Scientist: A lone histidine sits in a loop beside a patch of aromatic and aliphatic side chains on our target, the Transcobalamin-like C-terminal domain-containing protein from Paramuricea clavata.

The target sequence is: MVAVSTISVSVELVFANYTNANFIPAMTLSVSEGTKAFEILEMASQQNPCYRFQFQTFSIGRFITRICCLEQDPSADFYWLLYKNGQLSHLGVDVLTPANGDTITFKYQNV

The starting design, a 76-residue minibinder, is: NKEEEKEKKEFIARLNKLFDFVEKNAPPEYAPEIRFLKALFKLAKTAENWKDVFISIFAFLLLLLTKDQLKEFLKQ

This is the structural model for those sequences.
Amino acid sequence: MVAVSTISVSVELVFANYTNANFIPAMTLSVSEGTKAFEILEMASQQNPCYRFQFQTFSIGRFITRICCLEQDPSADFYWLLYKNGQLSHLGVDVLTPANGDTITFKYQNV
Amino acid sequence: NKEEEKEKKEFIARLNKLFDFVEKNAPPEYAPEIRFLKALFKLAKTAENWKDVFISIFAFLLLLLTKDQLKEFLKQ
Repeated sequence: MVAVSTISVSVELVFANYTNANFIPAMTLSVSEGTKAFEILEMASQQNPCYRFQFQTFSIGRFITRICCLEQDPSADFYWLLYKNGQLSHLGVDVLTPANGDTITFKYQNV
Repeated sequence: NKEEEKEKKEFIARLNKLFDFVEKNAPPEYAPEIRFLKALFKLAKTAENWKDVFISIFAFLLLLLTKDQLKEFLKQ
């Protein structure tokens, strides 16, 4: 039996430029060490329907296009952006590997 | 920091040239990727880790070019 090394990672959704408080609570997940941000969002979606999402596959990686009820709107420059511990990620969802205690944030924002 | 701001301005100029080149030369099916990278570029200009993000954007844009297009860009 293979021992599983697990870490605690939080995932949250932020809706920039909305006056209302975020209605969707953050989730804390127990995941295997090495789990990518995409897989963490998948796990969240399996536990909470408000984290259901859509994505497009590009040559450079997968790109989240919708979470819950909010579709990206490129004509208005609204996108889902990935942050780790409050810092904009330079790594996409297929590469970013959070550490124990990290929070990843999917932020819907006008850019 | 004046030295950092100068470096950032120069990197922005280089990225603008690469974006212009890619937009003119890449196949139209890459337009959504390019548009996203432009949005990321705008956001990164004010990020603490702007340099890491700019390097990533630069690398991704180069990956959208063919070998011949890359050679043409590098001649500029």

Colleague: Every structure and binding outcome here is predicted from models of the complex, and none is measured.

Scientist: The first trial changes binder Phe36 to Met in helix 2 and Asn49 to Arg in a loop. The starting design has no reliable placement, so their contacts are unknown. Is this variant predicted to be a poorer binder than the parent sequence?

Colleague: Yes, a poorer binder in the prediction. Without trustworthy contacts I can't say why. The starting design remains the parent sequence, the best so far, on which each trial builds.

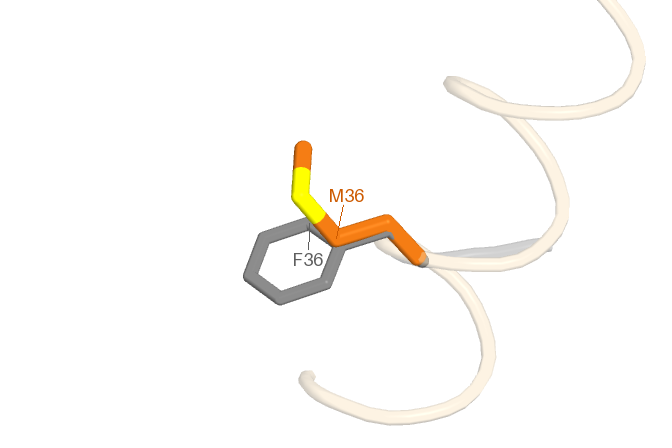
Binder Phe36 to Met is shown with the old binder laid onto the new pose, old side chain gray and new orange, while target residues, blue in close-ups, are too distant to draw. Here and below, any dashes link polar atoms that lie close in one sampled model; the description keeps to bonds found in a majority of the models.

Scientist: Does changing Ala39 to Leu and Lys42 to Arg, both in helix 2 with no known partners, reduce predicted binding?

Colleague: Yes, it reduces it. The changes add bulk and keep the charge, but the binder's position stays uncertain. Both are dropped.

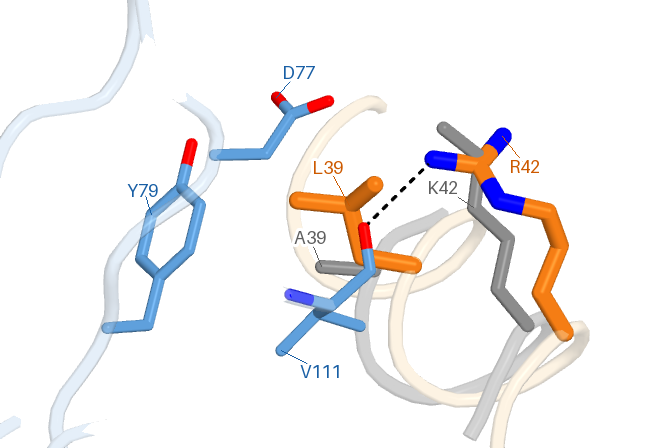
Binder Ala39 to Leu and Lys42 to Arg are shown with target Asp77, Tyr79 and Val111.

Scientist: Is modelled binding impaired by Lys42 to Tyr and Ala44 to Tyr, on that same unplaced helix?

Colleague: Yes, impaired. The added aromatic rings bring no definite interface, and neither is kept.

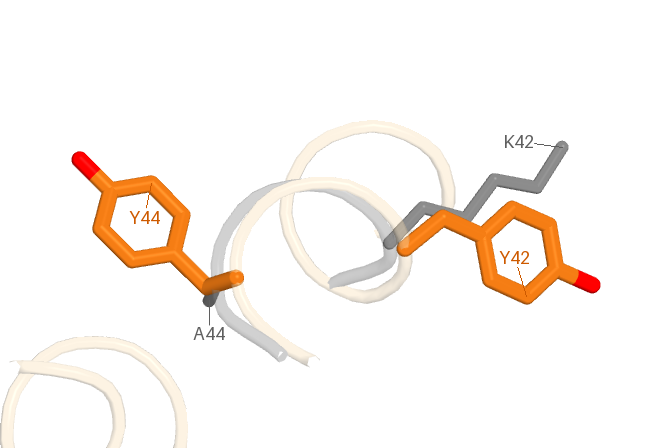
Binder Ala44 to Tyr and Lys42 to Tyr are shown with the old binder laid onto the new pose and no target residue near enough to draw.

Scientist: What's the predicted outcome of Asn49 to Ser in the loop and Phe60 to Asn in helix 3, again with no known contacts?

Colleague: A reduction in binding. There is still no dependable arrangement to interpret, and the parent sequence stands.

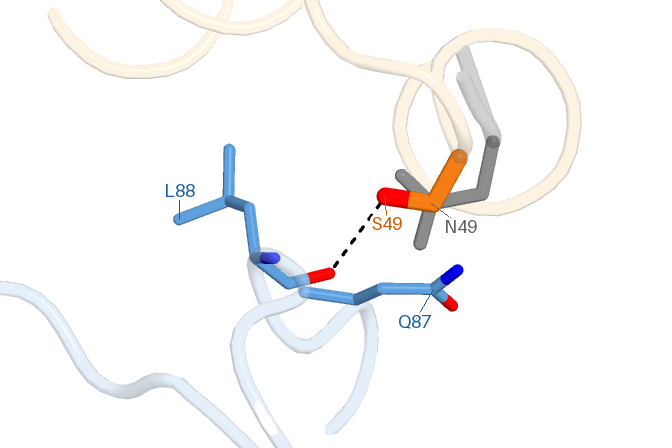
Binder Asn49 to Ser is shown with target Gln87 and Leu88.

Scientist: Take Leu43 to Ala in helix 2 and Leu63 to Lys in helix 3. Neither leucine has an established partner. Is this variant expected to be a poorer binder?

Colleague: No, it is predicted to be better, and it becomes the parent sequence. The binder now has a defined position. Its Ala43 just brushes target Leu81, Leu88, Gln109 and Val111, while Lys63 makes no lasting contact. A smaller side chain may let helix 2 settle closer, or the lysine may remove a competing greasy patch. The trial can't separate them.

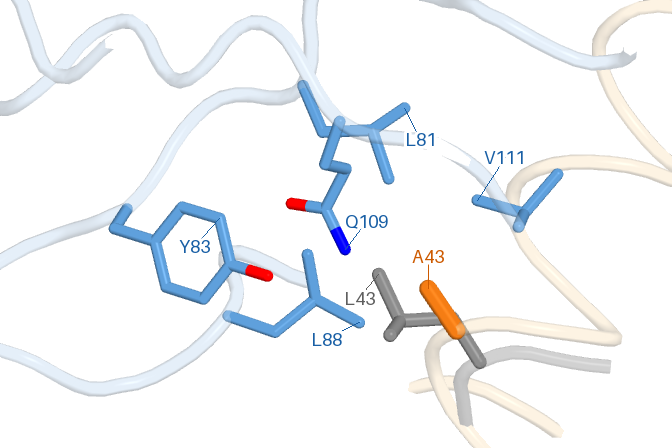
Binder Leu43 to Ala is shown with target Leu81, Tyr83, Leu88, Gln109 and Val111.

Scientist: In helix 2, Phe36 rests against target Phe63, Tyr79 and Leu81, and binder Leu40 against target Leu88. Does changing Phe36 to Met and Leu40 to Tyr reduce binding?

Colleague: No, it increases predicted binding, and both carry forward. Met36 keeps target Phe63 and Tyr79. Binder Tyr40 spans target Phe63, Leu81 and Leu88 and hydrogen-bonds to the backbone of Leu82, although binder Glu33 loses its bond to the backbone of target Ile60. Tyrosine plausibly suits this spot because its ring covers hydrophobic side chains while its hydroxyl meets a strand's backbone. Flexible methionine may make room for it, so neither gets sole credit.

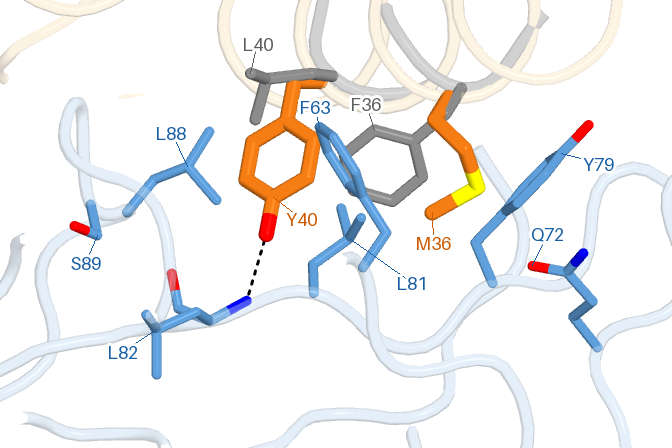
Binder Phe36 to Met and Leu40 to Tyr are shown with target residues including Phe63, Tyr79, Leu81, Leu82 and Leu88.

Scientist: In helix 3, Asp52 lies against the target's histidine, His90, and binder Phe60 against target Ile60. Is binding impaired by Asp52 to Arg and Phe60 to Asn?

Colleague: Not at all; it's predicted to be enhanced, and both join the parent sequence. Each new residue keeps the old partner, so the contacts don't explain the gain. Asn60 also appears in an earlier losing pair, which suggests that the surrounding sequence matters.

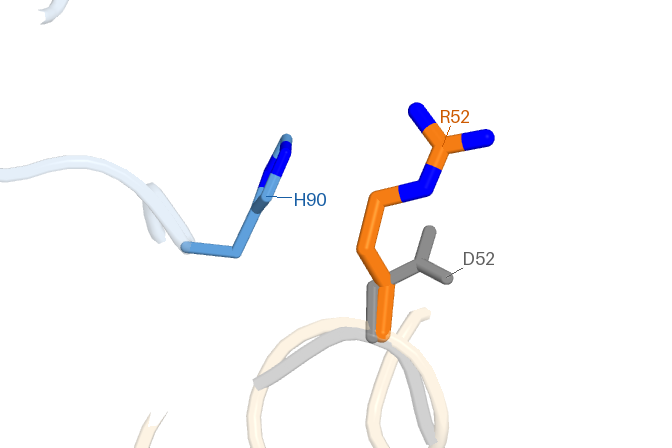
Binder Asp52 to Arg is shown with target His90.

Scientist: Binder Lys9, in helix 1, has no regular partner. Loop residue Asn49 touches target Gln87 and hydrogen-bonds to the backbone of Leu88. What's the binding outcome of Lys9 to Ala and Asn49 to Ser?

Colleague: No meaningful shift is predicted, so neither is adopted. Ser49 keeps the backbone bond but lets go of target Gln87, which gains a hydrogen bond from binder Glu48. Either small polar residue seems able to serve this loop.

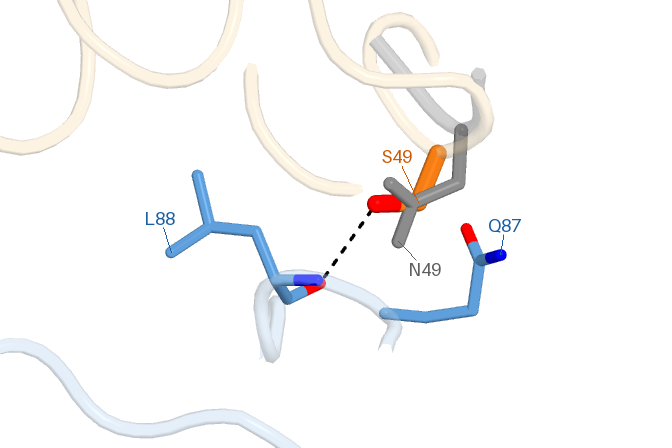
Binder Asn49 to Ser is shown beside target Gln87 and Leu88.

Scientist: Now pair Asn49 to Ser with Arg52 to Pro. The asparagine has those same contacts, and the arginine leans on target His90. Is this a poorer binder than the parent sequence?

Colleague: No, an equivalent one in the model, and the parent sequence stays. Ser49 again holds the backbone of target Leu88 and loses Gln87, while binder Pro52 still meets target His90. That contact apparently needs neither a long side chain nor a charge.

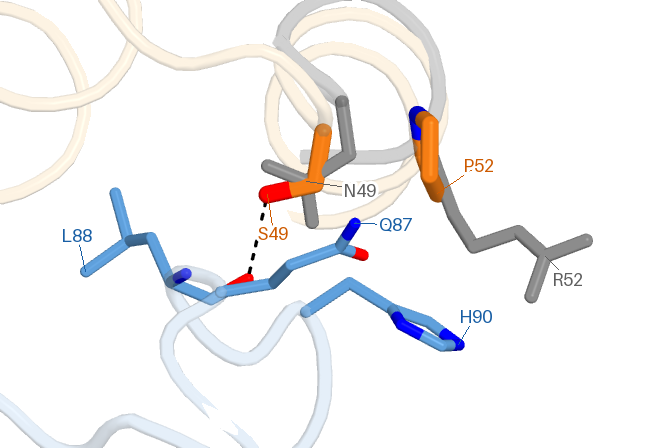
Binder Asn49 to Ser and Arg52 to Pro are shown with target Gln87, Leu88 and His90.

Scientist: Binder Ala39 sits against target Tyr79, and binder Arg52 against target His90. Does changing Ala39 to Ile and Arg52 to Gln reduce binding?

Colleague: Yes, it sharply reduces predicted binding, and both are discarded. Gln52 retains the histidine. Ile39 reaches target Val111 as well as Tyr79, but binder Lys42 loses its salt bridge to target Asp77. The branched isoleucine may crowd that corner and disturb the charge pair, though the glutamine could contribute too.

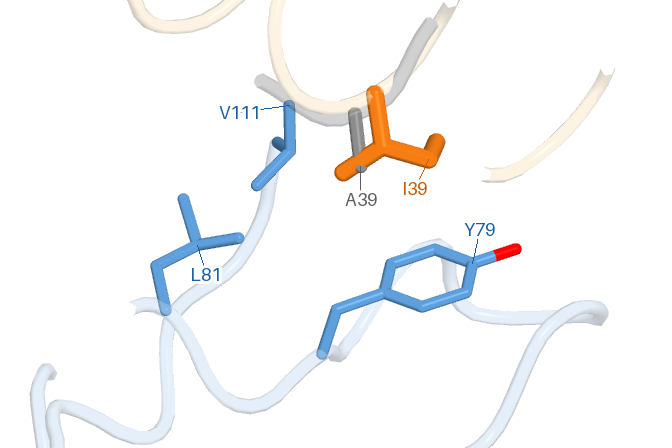
Binder Ala39 to Ile is shown with target Tyr79, Leu81 and Val111.

Scientist: Binder Tyr40 covers target Phe63, Leu81 and Leu88 and bonds to the Leu82 backbone. In helix 3, Leu64 grazes target Ser59 and Ile60. Is binding impaired by Tyr40 to Phe and Leu64 to Ser?

Colleague: Yes, severely impaired in the prediction, so neither stays. Lacking the hydroxyl, Phe40 loses the backbone bond and retains only target Leu81. Binder Ser64 makes no persistent contact, though Met36 picks up target Phe58. I suspect the hydroxyl holds the ring in place, but losing the helix-friendly leucine may also cost something.

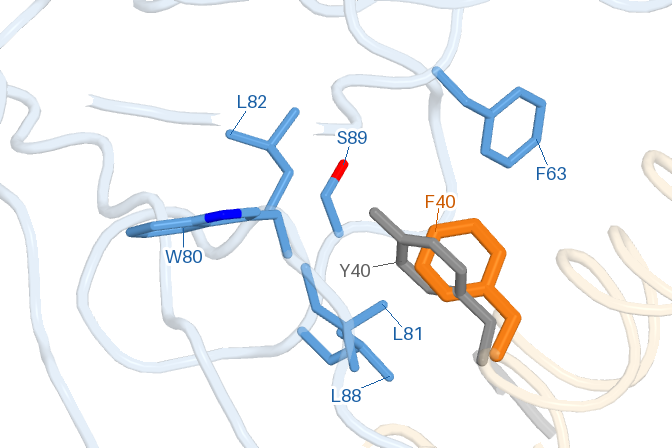
Binder Tyr40 to Phe is shown with target Phe63, Trp80, Leu81, Leu82, Leu88 and Ser89.

Scientist: In helix 3, Arg52 touches target His90, while binder Leu62 has no consistent target partner. What's the binding outcome of Arg52 to Pro and Leu62 to Lys?

Colleague: A large predicted improvement, and both carry forward. Pro52 keeps the histidine and Lys62 stays off the target, so contacts don't account for it. Proline's neutral showing alongside Ser49 points toward the lysine or the combination, without isolating either. Perhaps lysine suits a solvent-facing position, while proline is tolerated near the start of a helix.

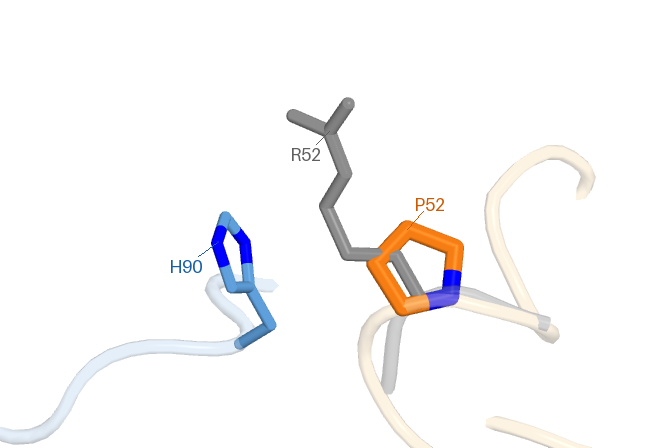
Binder Arg52 to Pro is shown with target His90.

Scientist: In helix 2, Tyr30 skims target Ser59, and binder Ala39 meets target Tyr79. Is the variant with Tyr30 to Leu and Ala39 to Ser a poorer binder?

Colleague: No, it is computed to be equivalent, and the parent sequence is retained. Leu30 has no stable contact, and Ser39 keeps target Tyr79. Binder Met36 gains target Phe58 and Gln72. Together with the isoleucine trial, this suggests that small size matters more than polarity at position 39.

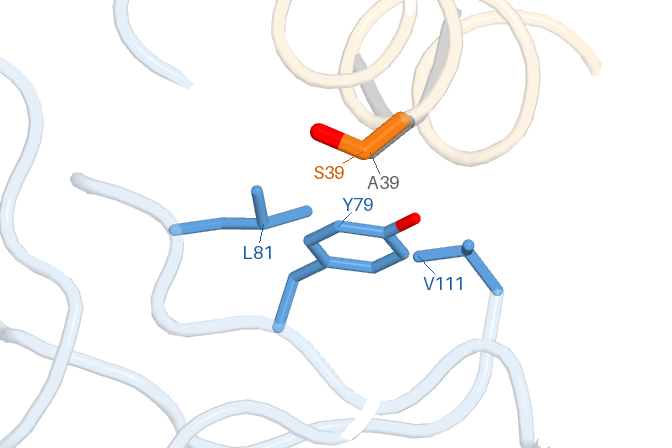
Binder Ala39 to Ser is shown with target Tyr79, Leu81 and Val111.

Scientist: Also in helix 2, Glu33 lies against target Phe58 and Ile60, and now hydrogen-bonds to Ser59 and the backbones of Ser59 and Ile60. Binder Ala43 lightly touches target Leu81, Leu88, Gln109 and Val111. Does changing Glu33 to Gln and Ala43 to His reduce binding?

Colleague: Yes, it greatly reduces modelled binding, and both are rejected. Gln33 loses the bond to the target's Ser59 backbone. Binder His43 presses on target Leu81, Leu88 and Val111 and hydrogen-bonds to Tyr83 and Gln109, and binder Lys63 reaches target Ile60. Yet binder Tyr40 loses target Phe63, and binder Asn49 loses target Gln87. The larger residue may wedge the interface apart despite its new contacts, and an amide may suit the target loop less than a carboxylate does.

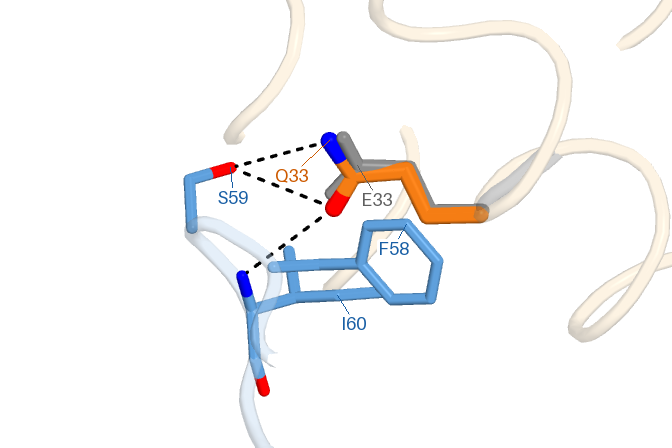
Binder Glu33 to Gln is shown with target Phe58, Ser59 and Ile60.

Scientist: Binder Glu33 has that same hold on the loop, and Ala44 only just reaches target Leu88. Is binding impaired by Glu33 to Leu and Ala44 to Val?

Colleague: Yes, it is predicted to be heavily impaired, and neither is kept. Leu33 contacts target Phe58, Ile60 and Phe63, but its side chain cannot hydrogen-bond. Binder Val44 sits more firmly on target Leu88, and binder Met36 gains target Phe58, while binder Tyr40 again loses target Phe63. Extra hydrophobic contact probably can't replace a carboxylate accepting bonds from the loop, although valine may also crowd the helix.

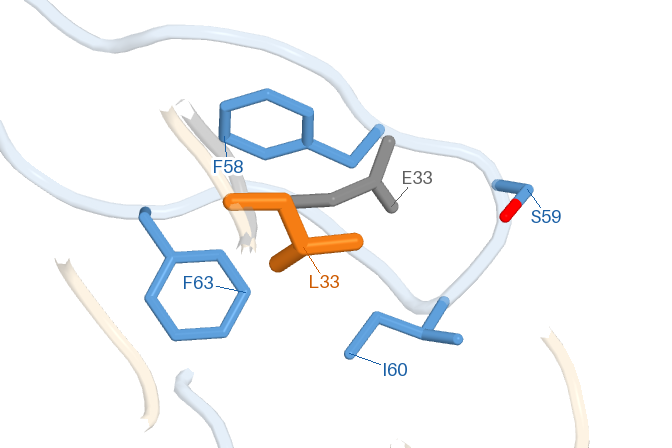
Binder Glu33 to Leu is shown with target Phe58, Ser59, Ile60 and Phe63.

Scientist: Binder Ala44 has only that faint contact with target Leu88, and binder Leu64 with target Ser59 and Ile60. What's the binding outcome of Ala44 to Gly and Leu64 to Arg?

Colleague: A large predicted reduction, so the parent sequence stands. Gly44 loses contact, Arg64 meets target Glu71, and the binder shifts. Its Glu33 loses the bonds to target Ser59, both side chain and backbone. Glycine may loosen helix 2, or arginine may draw the binder out of register.

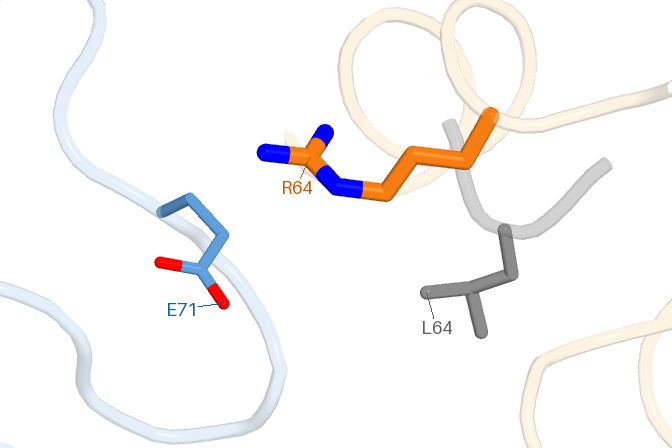
Binder Leu64 to Arg is shown with target Glu71, with the old binder laid onto the new pose.

Scientist: Which design comes out best overall?

Colleague: The one from the Pro52 and Lys62 trial, which also carries Met36, Tyr40, Ala43, Asn60 and Lys63. It has a confidently modelled interface and is predicted to bind far better than the start.

Its sequence is: NKEEEKEKKEFIARLNKLFDFVEKNAPPEYAPEIRMLKAYFKAAKTAENWKPVFISIFANLKKLLTKDQLKEFLKQ

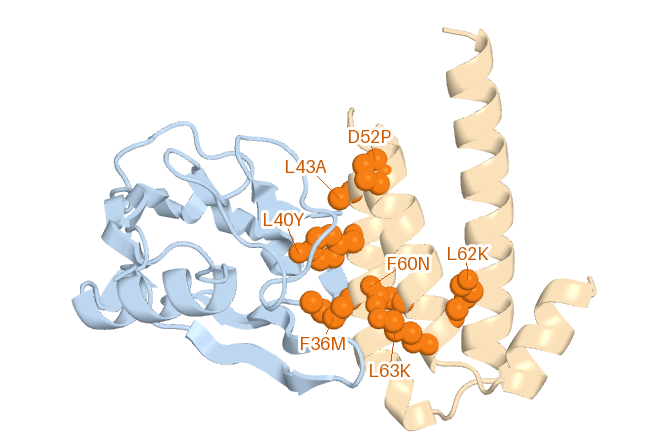
The whole final complex is shown with the target pale blue, the binder pale orange and side chains that differ from the start as orange spheres.

Scientist: So what does this target want from a binder?

Colleague: The predictions favor a helix laid across its hydrophobic strands and secured by polar contacts. Binder Tyr40 supplies a ring for target Phe63, Leu81 and Leu88 and a hydroxyl for the Leu82 backbone. Binder Met36 offers a flexible hydrophobic chain to target Phe63 and Tyr79. At one end, binder Glu33 bonds to the target's Ser59 and Ile60 loop, flanked by nonpolar binder Pro32 and Leu37. At the other, binder Lys42 pairs with target Asp77.

Beyond that helix, they favor a small polar residue at binder position 49 for the target's Leu88 backbone, and binder Pro52, Val53 and Ser56 around target His90. Lysines at binder positions 62 and 63 accompany predicted gains without steady contacts.

Because the changes come in pairs, the cautions are inferences. The predictions favor keeping binder positions 39 and 43 small and leaving Ala44 and Leu64 in place. They disfavor giving up the hydrogen bonds of Glu33 or Tyr40, and adding bulk that wins local contacts at the expense of those nearby.